Client: The target is a PEGA domain-containing protein from Alcaligenaceae: MAPQEEAPKPKPVPVLVRLDIRPWGEVWINGVARGISPPVKELRLIPGKYQVLLRNADLPPYRATLEVKPGKPAVISHAFQ

The starting minibinder is: MITAEDFEELIEAIKQAPRISQKRAGLKAATTYFRTHLGEGKSEEERERTRQLLKAAWDWLREEERKAARS

The predicted pose of the binder on its target:
């Protein structure tokens, strides 16, 4: 039987993504609601590409693609108006 | 971790929105977030404090809506 100490496959390690949304915004990542910022101040996302949607009532929504890289903290920043 | 003080800060930002529709949308979003995260290790006192802050904010919005309707 193969060794018990299997060579570890790299497991995705979540990366810190800070939110700086002014004055406030609903946060959606890949179509999933993640909450409202400013009470939500950060997310933990595994490396990958994400579709970001920020909403504030009837103001124009903000959409962007965010690439999260291993070990590299990121920021989602947007000011409505 | 989201505290009652964090919710108070959000509520104040929502109140400053210029239109009733923006105020309402913000309070709906804040309420949904609170309900979704009830179990985040907060004490029952902290949860009750946040609940009361949100209730007061909705009462405030109802009065704002009443004033706008009497234009």
């Amino acid at each position: 039987m193969a060794p018990q100490e299997e060579a570890p496959k790299p497991k995705p390690v979540p990366v810190l993504v800070r939110l700086d949304i002014r004055p406030w915004g609903e946060v959606w990542i890949n179509g999933v609601a993640r909450g409202i910022s400013p009470p939500v101040k950060e997310l933990r996302l595994i490396p990958g590409k994400y579709q970001v949607l920020l909403r504030n009532a009837d103001l124009p929504p903000y959409r962007a693609t965010l690439e999260v890289k291993p070990g590299k903290p990121a920021v989602i920043s947007h000011a409505f108006q | 971790m989201i505290t009652a003080e964090d919710f108070e800060e959000l509520i104040e930002a929502i109140k400053q929105a210029p239109r009733i529709s923006q105020k309402r949308a913000g309070l709906k979003a804040a309420t949904t977030y609170f309900r979704t995260h009830l179990g985040e290790g907060k004490s029952e006192e902290e949860r009750e404090r946040t609940r009361q802050l949100l209730k007061a904010a909705w009462d405030w919005l109802r009065e704002e809506e009443r004033k706008a309707a009497r234009s």

Consultant: All the structures and binding outcomes here are computed predictions, and none has been measured.

Client: The first trial is A13F, in the binder's first helix, where alanine just grazes target P23 and W24. How does the variant bind compared with the starting design?

Consultant: It is predicted to bind more weakly, so the start remains our working design. No reliable pose emerges, but the phenyl ring probably needs more room than this spot offers.

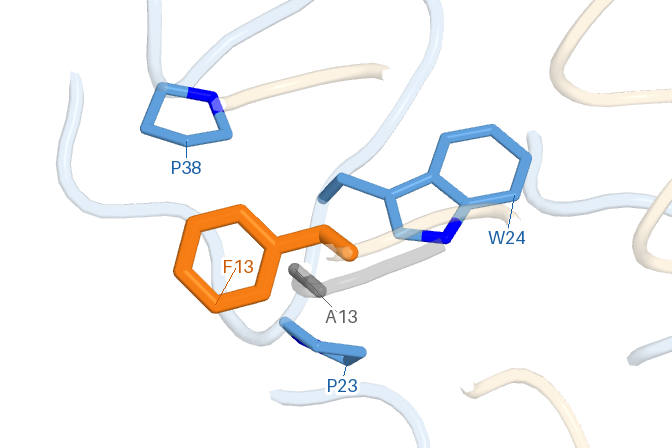
A13F is shown with the old side chain gray, the new one orange, and target P23, W24 and P38 blue. Dashes in these pictures mark polar contacts in a single prediction; a bond that most other predictions lack is treated as absent in the text.

Client: Binder L10, on the same helix, nestles among target W24, I36, P38 and P39. Does L10I bind less or more avidly?

Consultant: Far less avidly, by prediction, with no dependable placement. Isoleucine is just as hydrophobic but branches closer to the backbone, which suggests that this nonpolar patch is sensitive to shape.

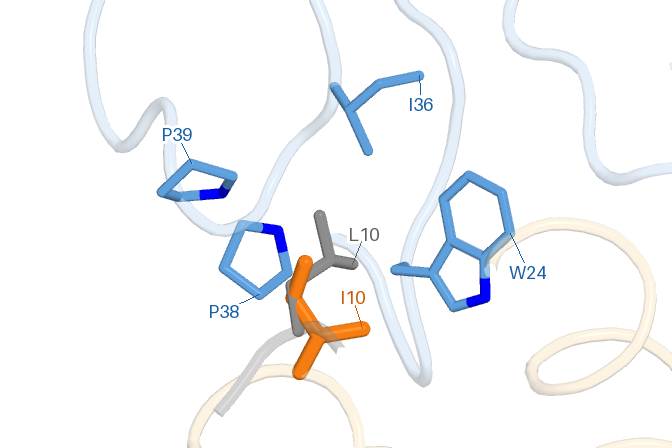
L10I is shown with target W24, I36, P38 and P39.

Client: A turn along, binder I14 rests against target W24. Does I14Y compromise recognition?

Consultant: Yes, predicted recognition suffers, and the binder's placement is uncertain. A long aromatic side chain may fit against the tryptophan less well than compact isoleucine does.

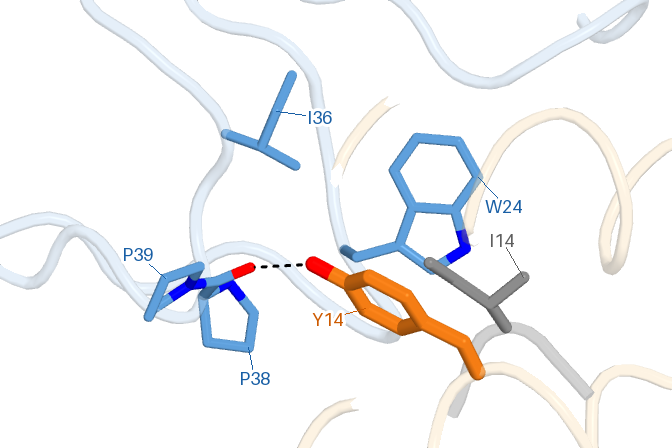
I14Y appears beside target W24, I36, P38 and P39.

Client: Back at binder A13, with its light touch on target P23 and W24, describe how A13H binds.

Consultant: It is expected to bind more weakly than the working design, without a clear pose. Both a polar ring and a nonpolar one fare worse than alanine, pointing to size as the problem.

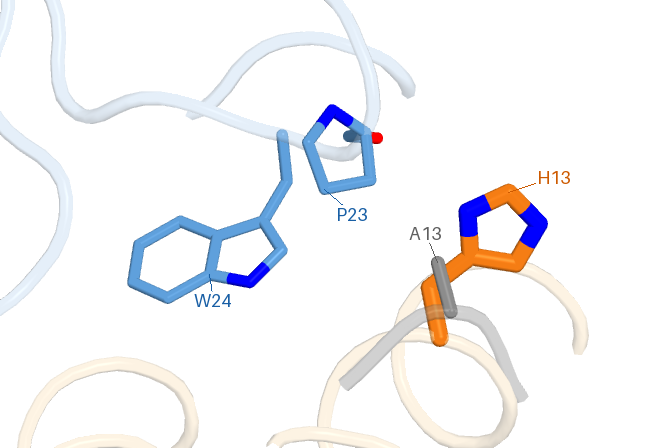
A13H appears beside target P23 and W24.

Client: In the binder's second helix, Q22 lies against target A57. Is Q22D a less or more avid binder?

Consultant: Much less avid, the predictions say, and they offer no trustworthy pose. Aspartate shortens the reach and adds a negative charge, which nearby target D58 might repel.

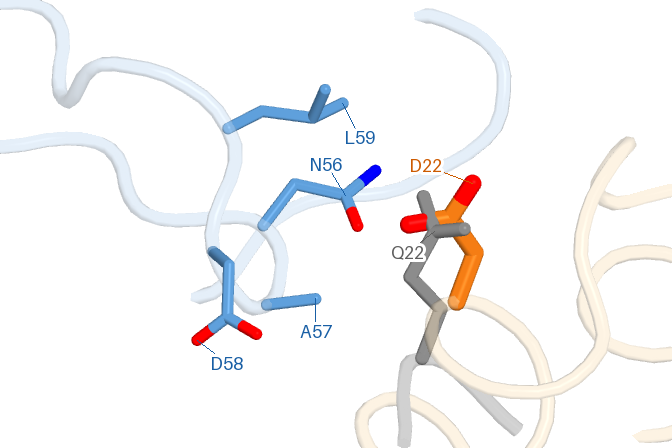
Q22D is drawn with target N56, A57, D58 and L59.

Client: Binder A30, also in the second helix, only brushes target I36. Does A30L impair recognition?

Consultant: Yes, modelled binding weakens, and no convincing arrangement emerges. Leucine could in principle pack well on isoleucine, but there may be too little space for it here.

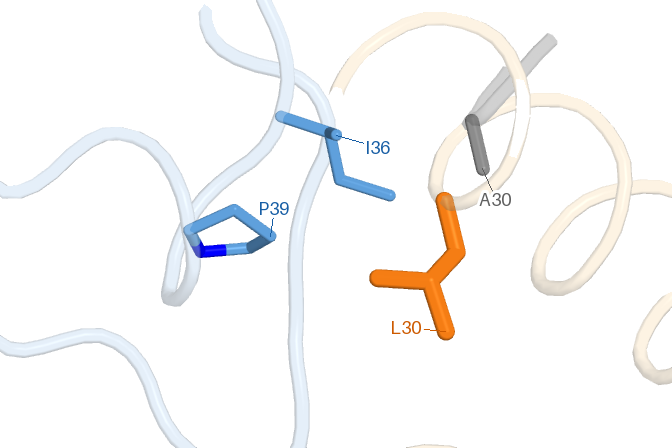
A30L is drawn with target I36 and P39.

Client: Q22V replaces the binder glutamine that leans on target A57. How does its binding compare?

Consultant: It is predicted to be weaker, with the pose unresolved. Valine is uncharged, so repulsion cannot explain both losses here. Like aspartate, it is shorter than glutamine and less suited to a helix, and either could matter.

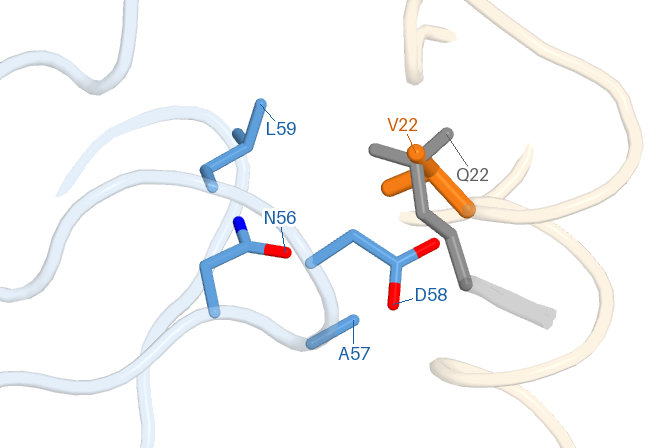
Q22V is shown near target N56, A57, D58 and L59.

Client: Binder A29, in the second helix, touches E26 on a target strand. Does A29T bind less or more avidly?

Consultant: Far more avidly, by prediction, so A29T joins the working design. T29 packs against target W24, and binder Q22 gains a hydrogen bond to the backbone of target Q81. Meanwhile binder L10 loses target P39, binder A25 loses its packing with target A57, and binder R19 gives up its salt bridge to target D58. Threonine's modest extra bulk seems to reseat the binder, so the benefit may extend beyond the new W24 contact.

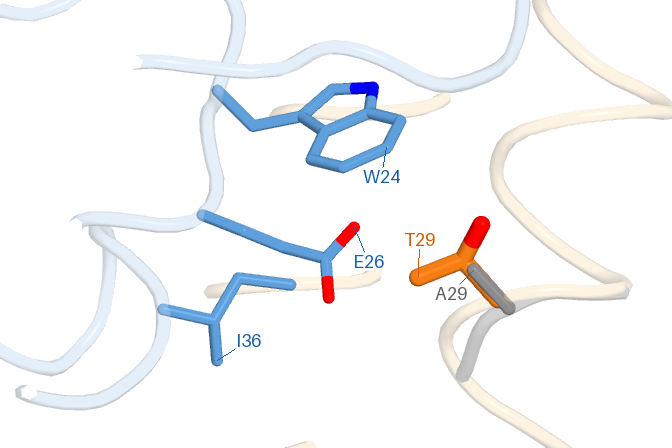
A29T is shown with target W24, E26 and I36, the old binder laid onto the new pose.

Client: In the working design's first helix, D6 sits against target P39. Does D6V compromise recognition?

Consultant: Yes, severely, according to the prediction. Valine still touches P39, so the contacts do not explain the loss. Aspartate's charge or polarity may matter.

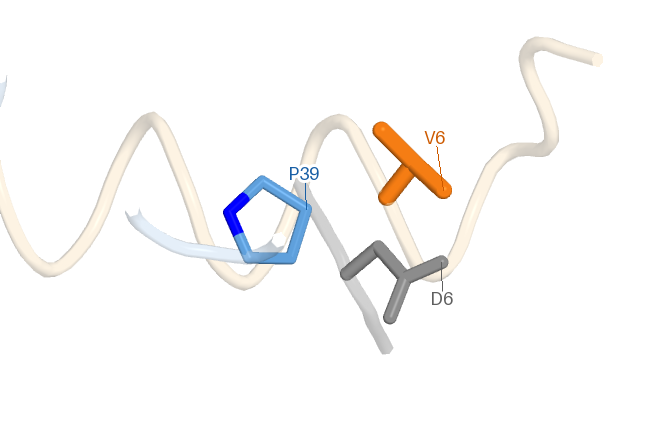
D6V is shown beside target P39.

Client: I2, in the binder's opening loop, has no lasting contact with the target. Describe how I2M binds.

Consultant: It is predicted to bind more tightly, and I2M is carried forward alongside A29T. Methionine reaches target I36 and P39, while binder Y33 gains packing against target E26. The longer, flexible side chain probably covers nonpolar surface that isoleucine cannot hold steadily.

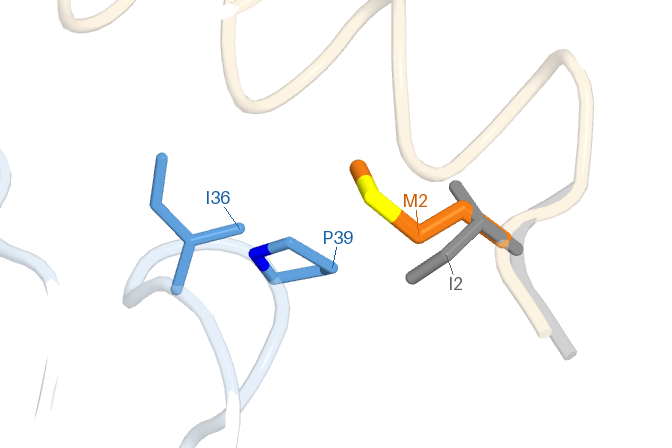
I2M appears with target I36 and P39.

Client: R70, in the binder's third helix, does not engage the target. Is R70A less or more avid?

Consultant: About equally avid in the predictions, so the change is not kept. Alanine makes no stable contact either, as expected this far from the interface.

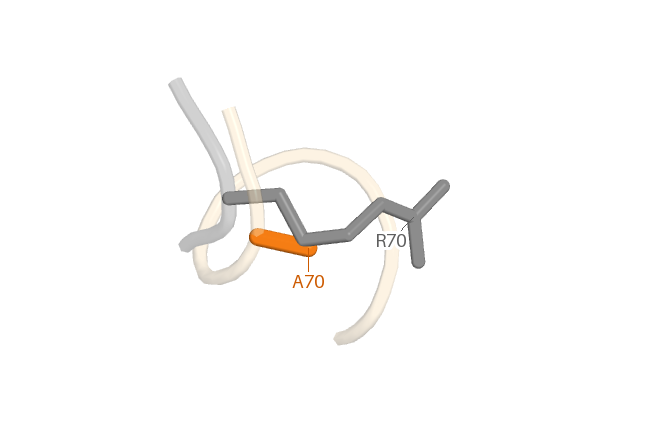
R70A is shown with no target residue close enough to draw.

Client: I14P alters the first-helix binder residue that rests on target W24. Does recognition suffer?

Consultant: Yes, predicted binding falls sharply, leaving no credible pose. Proline lacks the backbone hydrogen that helical bonding uses, so it may distort the helix as well as spoil the fit against W24.

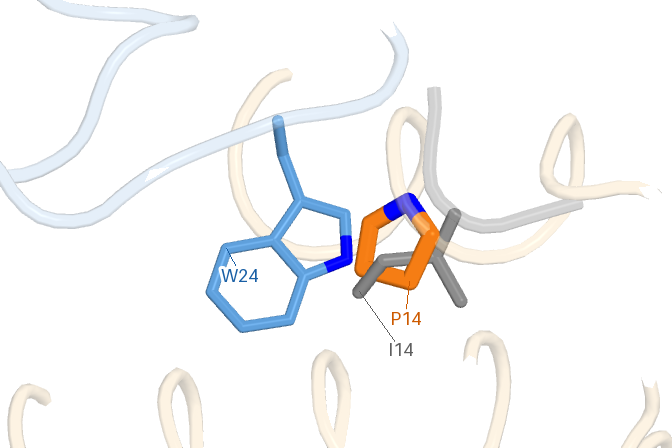
I14P is drawn beside target W24.

Client: Binder T32, in the second helix, has no consistent partner on the target. How does T32R compare with the working design?

Consultant: Its computed binding is about the same, so T32 stays. Arginine does form a salt bridge with target E26, but the cost of shedding water and restraining a long side chain may cancel the attraction.

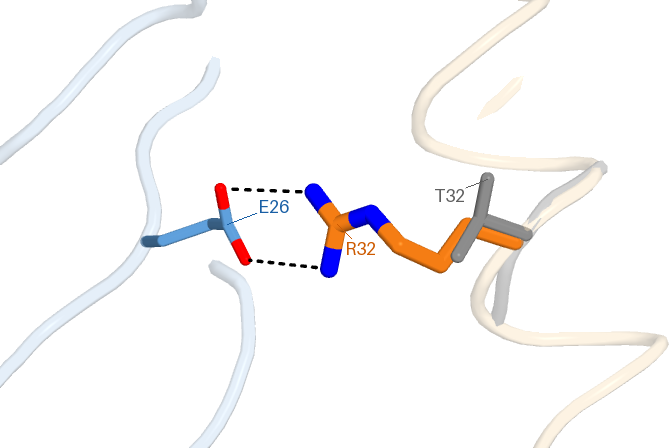
T32R is drawn beside target E26.

Client: Binder L53, in the third helix, lies off the interface. Does L53V bind less or more avidly?

Consultant: About as avidly, by prediction, and L53 is retained. Valine also stays clear of the target, and the binder's fold appears to tolerate the smaller side chain.

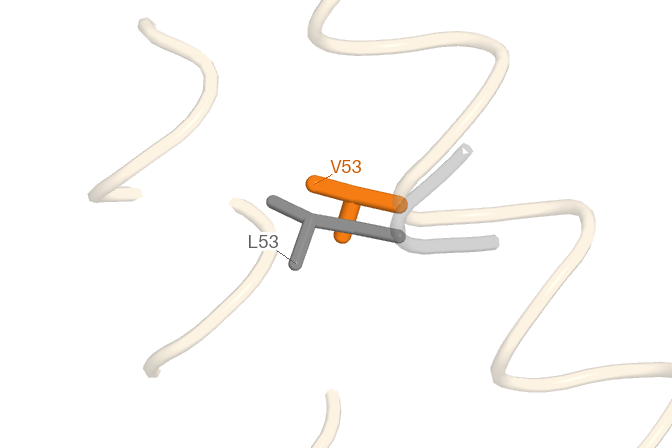
L53V appears without any target residue in drawing range.

Client: K42, in a binder loop, makes no regular target contact. Does K42M compromise recognition?

Consultant: No, predicted recognition is essentially unaffected, and the working design stands. Methionine finds no partner either, suggesting that the charge here matters little to binding.

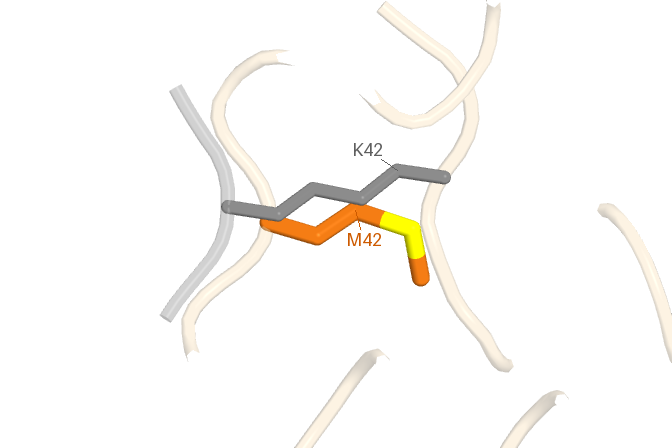
K42M is shown with no target residue near enough to include.

Client: Binder E5 is in the first helix but has no firm target contact. Describe how E5D binds.

Consultant: It is expected to bind much as the working design does, so E5 remains. Aspartate keeps the charge and likewise leaves the target alone, so the shortening probably costs little.

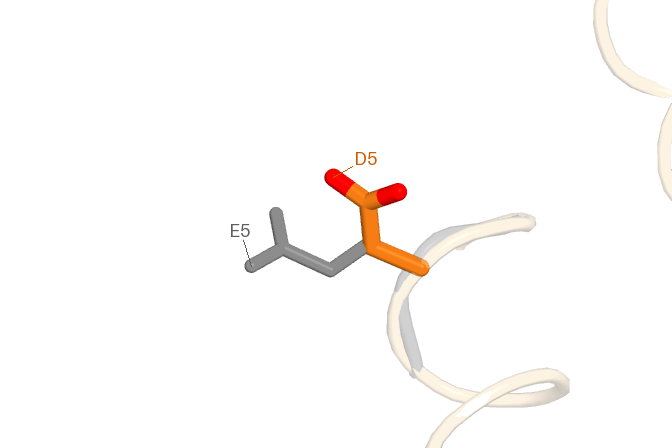
E5D is pictured with no target residue close enough to appear.

Client: Binder L10 now packs against target W24 and I36. Is L10K less or more avid?

Consultant: Far less avid, by prediction, with no reliable pose. Lysine would bring a charge into a nonpolar patch. Together with L10I, this suggests that the site needs both leucine's shape and its hydrophobicity.

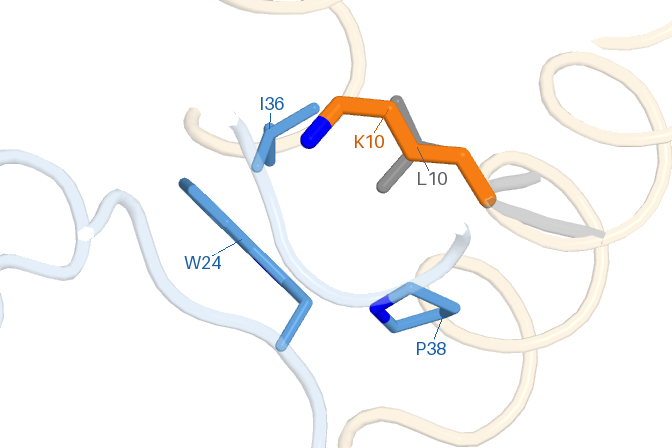
L10K is laid onto the earlier design's pose, with target W24, I36 and P38.

Client: Binder A25, in the second helix, now only skims target A57. Does A25N impair recognition?

Consultant: No, modelled recognition is about the same, and the change is not adopted. Asparagine packs against target A57 and hydrogen-bonds to target D58, but that bond may merely replace one with water.

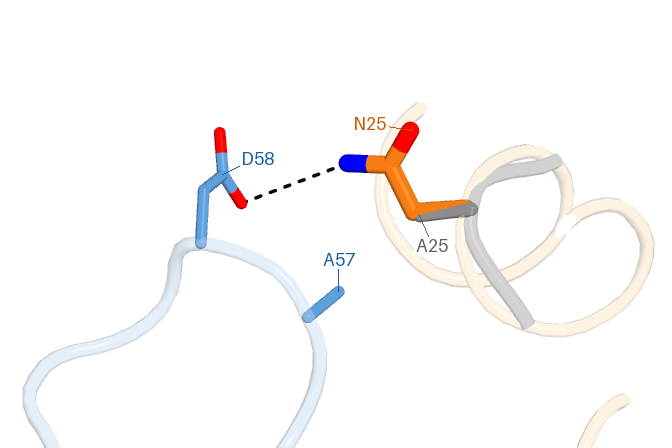
A25N is shown with target A57 and D58.

Client: Binder Q22 now hydrogen-bonds to the backbone of target Q81. How does Q22L bind compared with the working design?

Consultant: More weakly, the prediction says. Leucine meets target L59, while binder E9 gains packing with target P39 and binder A17 with target P23. These apparently fail to make up for the lost hydrogen bond. Across the three replacements, glutamine's combination of reach and a neutral polar tip seems to be what counts.

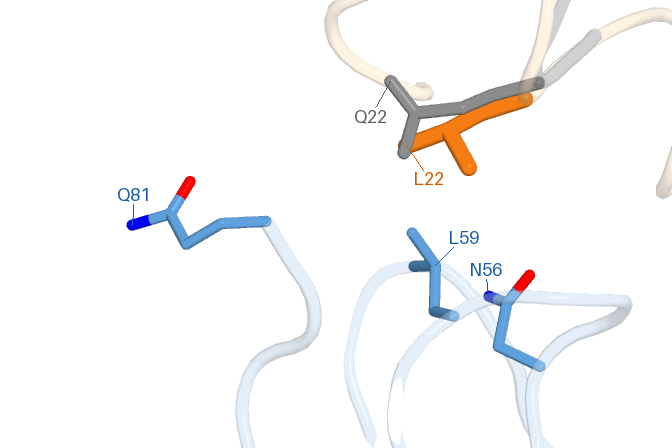
Q22L is shown with target N56, L59 and Q81.

Client: Which design is best overall?

Consultant: The I2M/A29T design, which is predicted to bind far better than the start: MMTAEDFEELIEAIKQAPRISQKRAGLKTATTYFRTHLGEGKSEEERERTRQLLKAAWDWLREEERKAARS

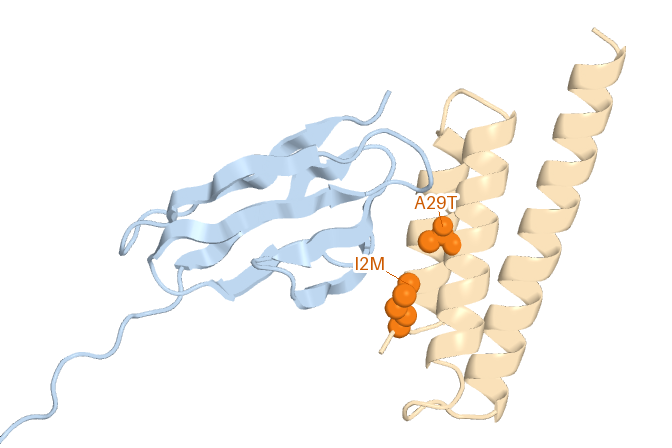
The whole final complex is shown with the target pale blue, the binder pale orange, and the I2M/A29T side chains as orange spheres.

Client: What does this target want from a binder?

Consultant: The predictions favor closely fitted packing over the target's nonpolar W24, I36, P38 and P39. Binder L10 covers W24 and I36, with binder I14 and T29 also against W24, while flexible binder M2 reaches I36 and P39. Threonine at position 29 brings the largest predicted gain. Small alanines are preferred to the larger residues tried at binder positions 13 and 30, and aspartate to valine at position 6, beside target P39.

Around that patch, they favor glutamine at binder position 22, bonding to the backbone of target Q81. In the final model, binder E9 also forms a salt bridge with target K41, binder R19 hydrogen-bonds to target Q81, and binder Y33 hydrogen-bonds to target E26 while resting on target I36, though no trial tests those three.

They argue against rings at binder positions 13 and 14, proline at 14, a charge or branching near the backbone at 10, and shorter or nonpolar side chains at 22. Extra polar contacts from positions 25 and 32 bring no clear predicted gain, and neither do the changes tried away from the interface.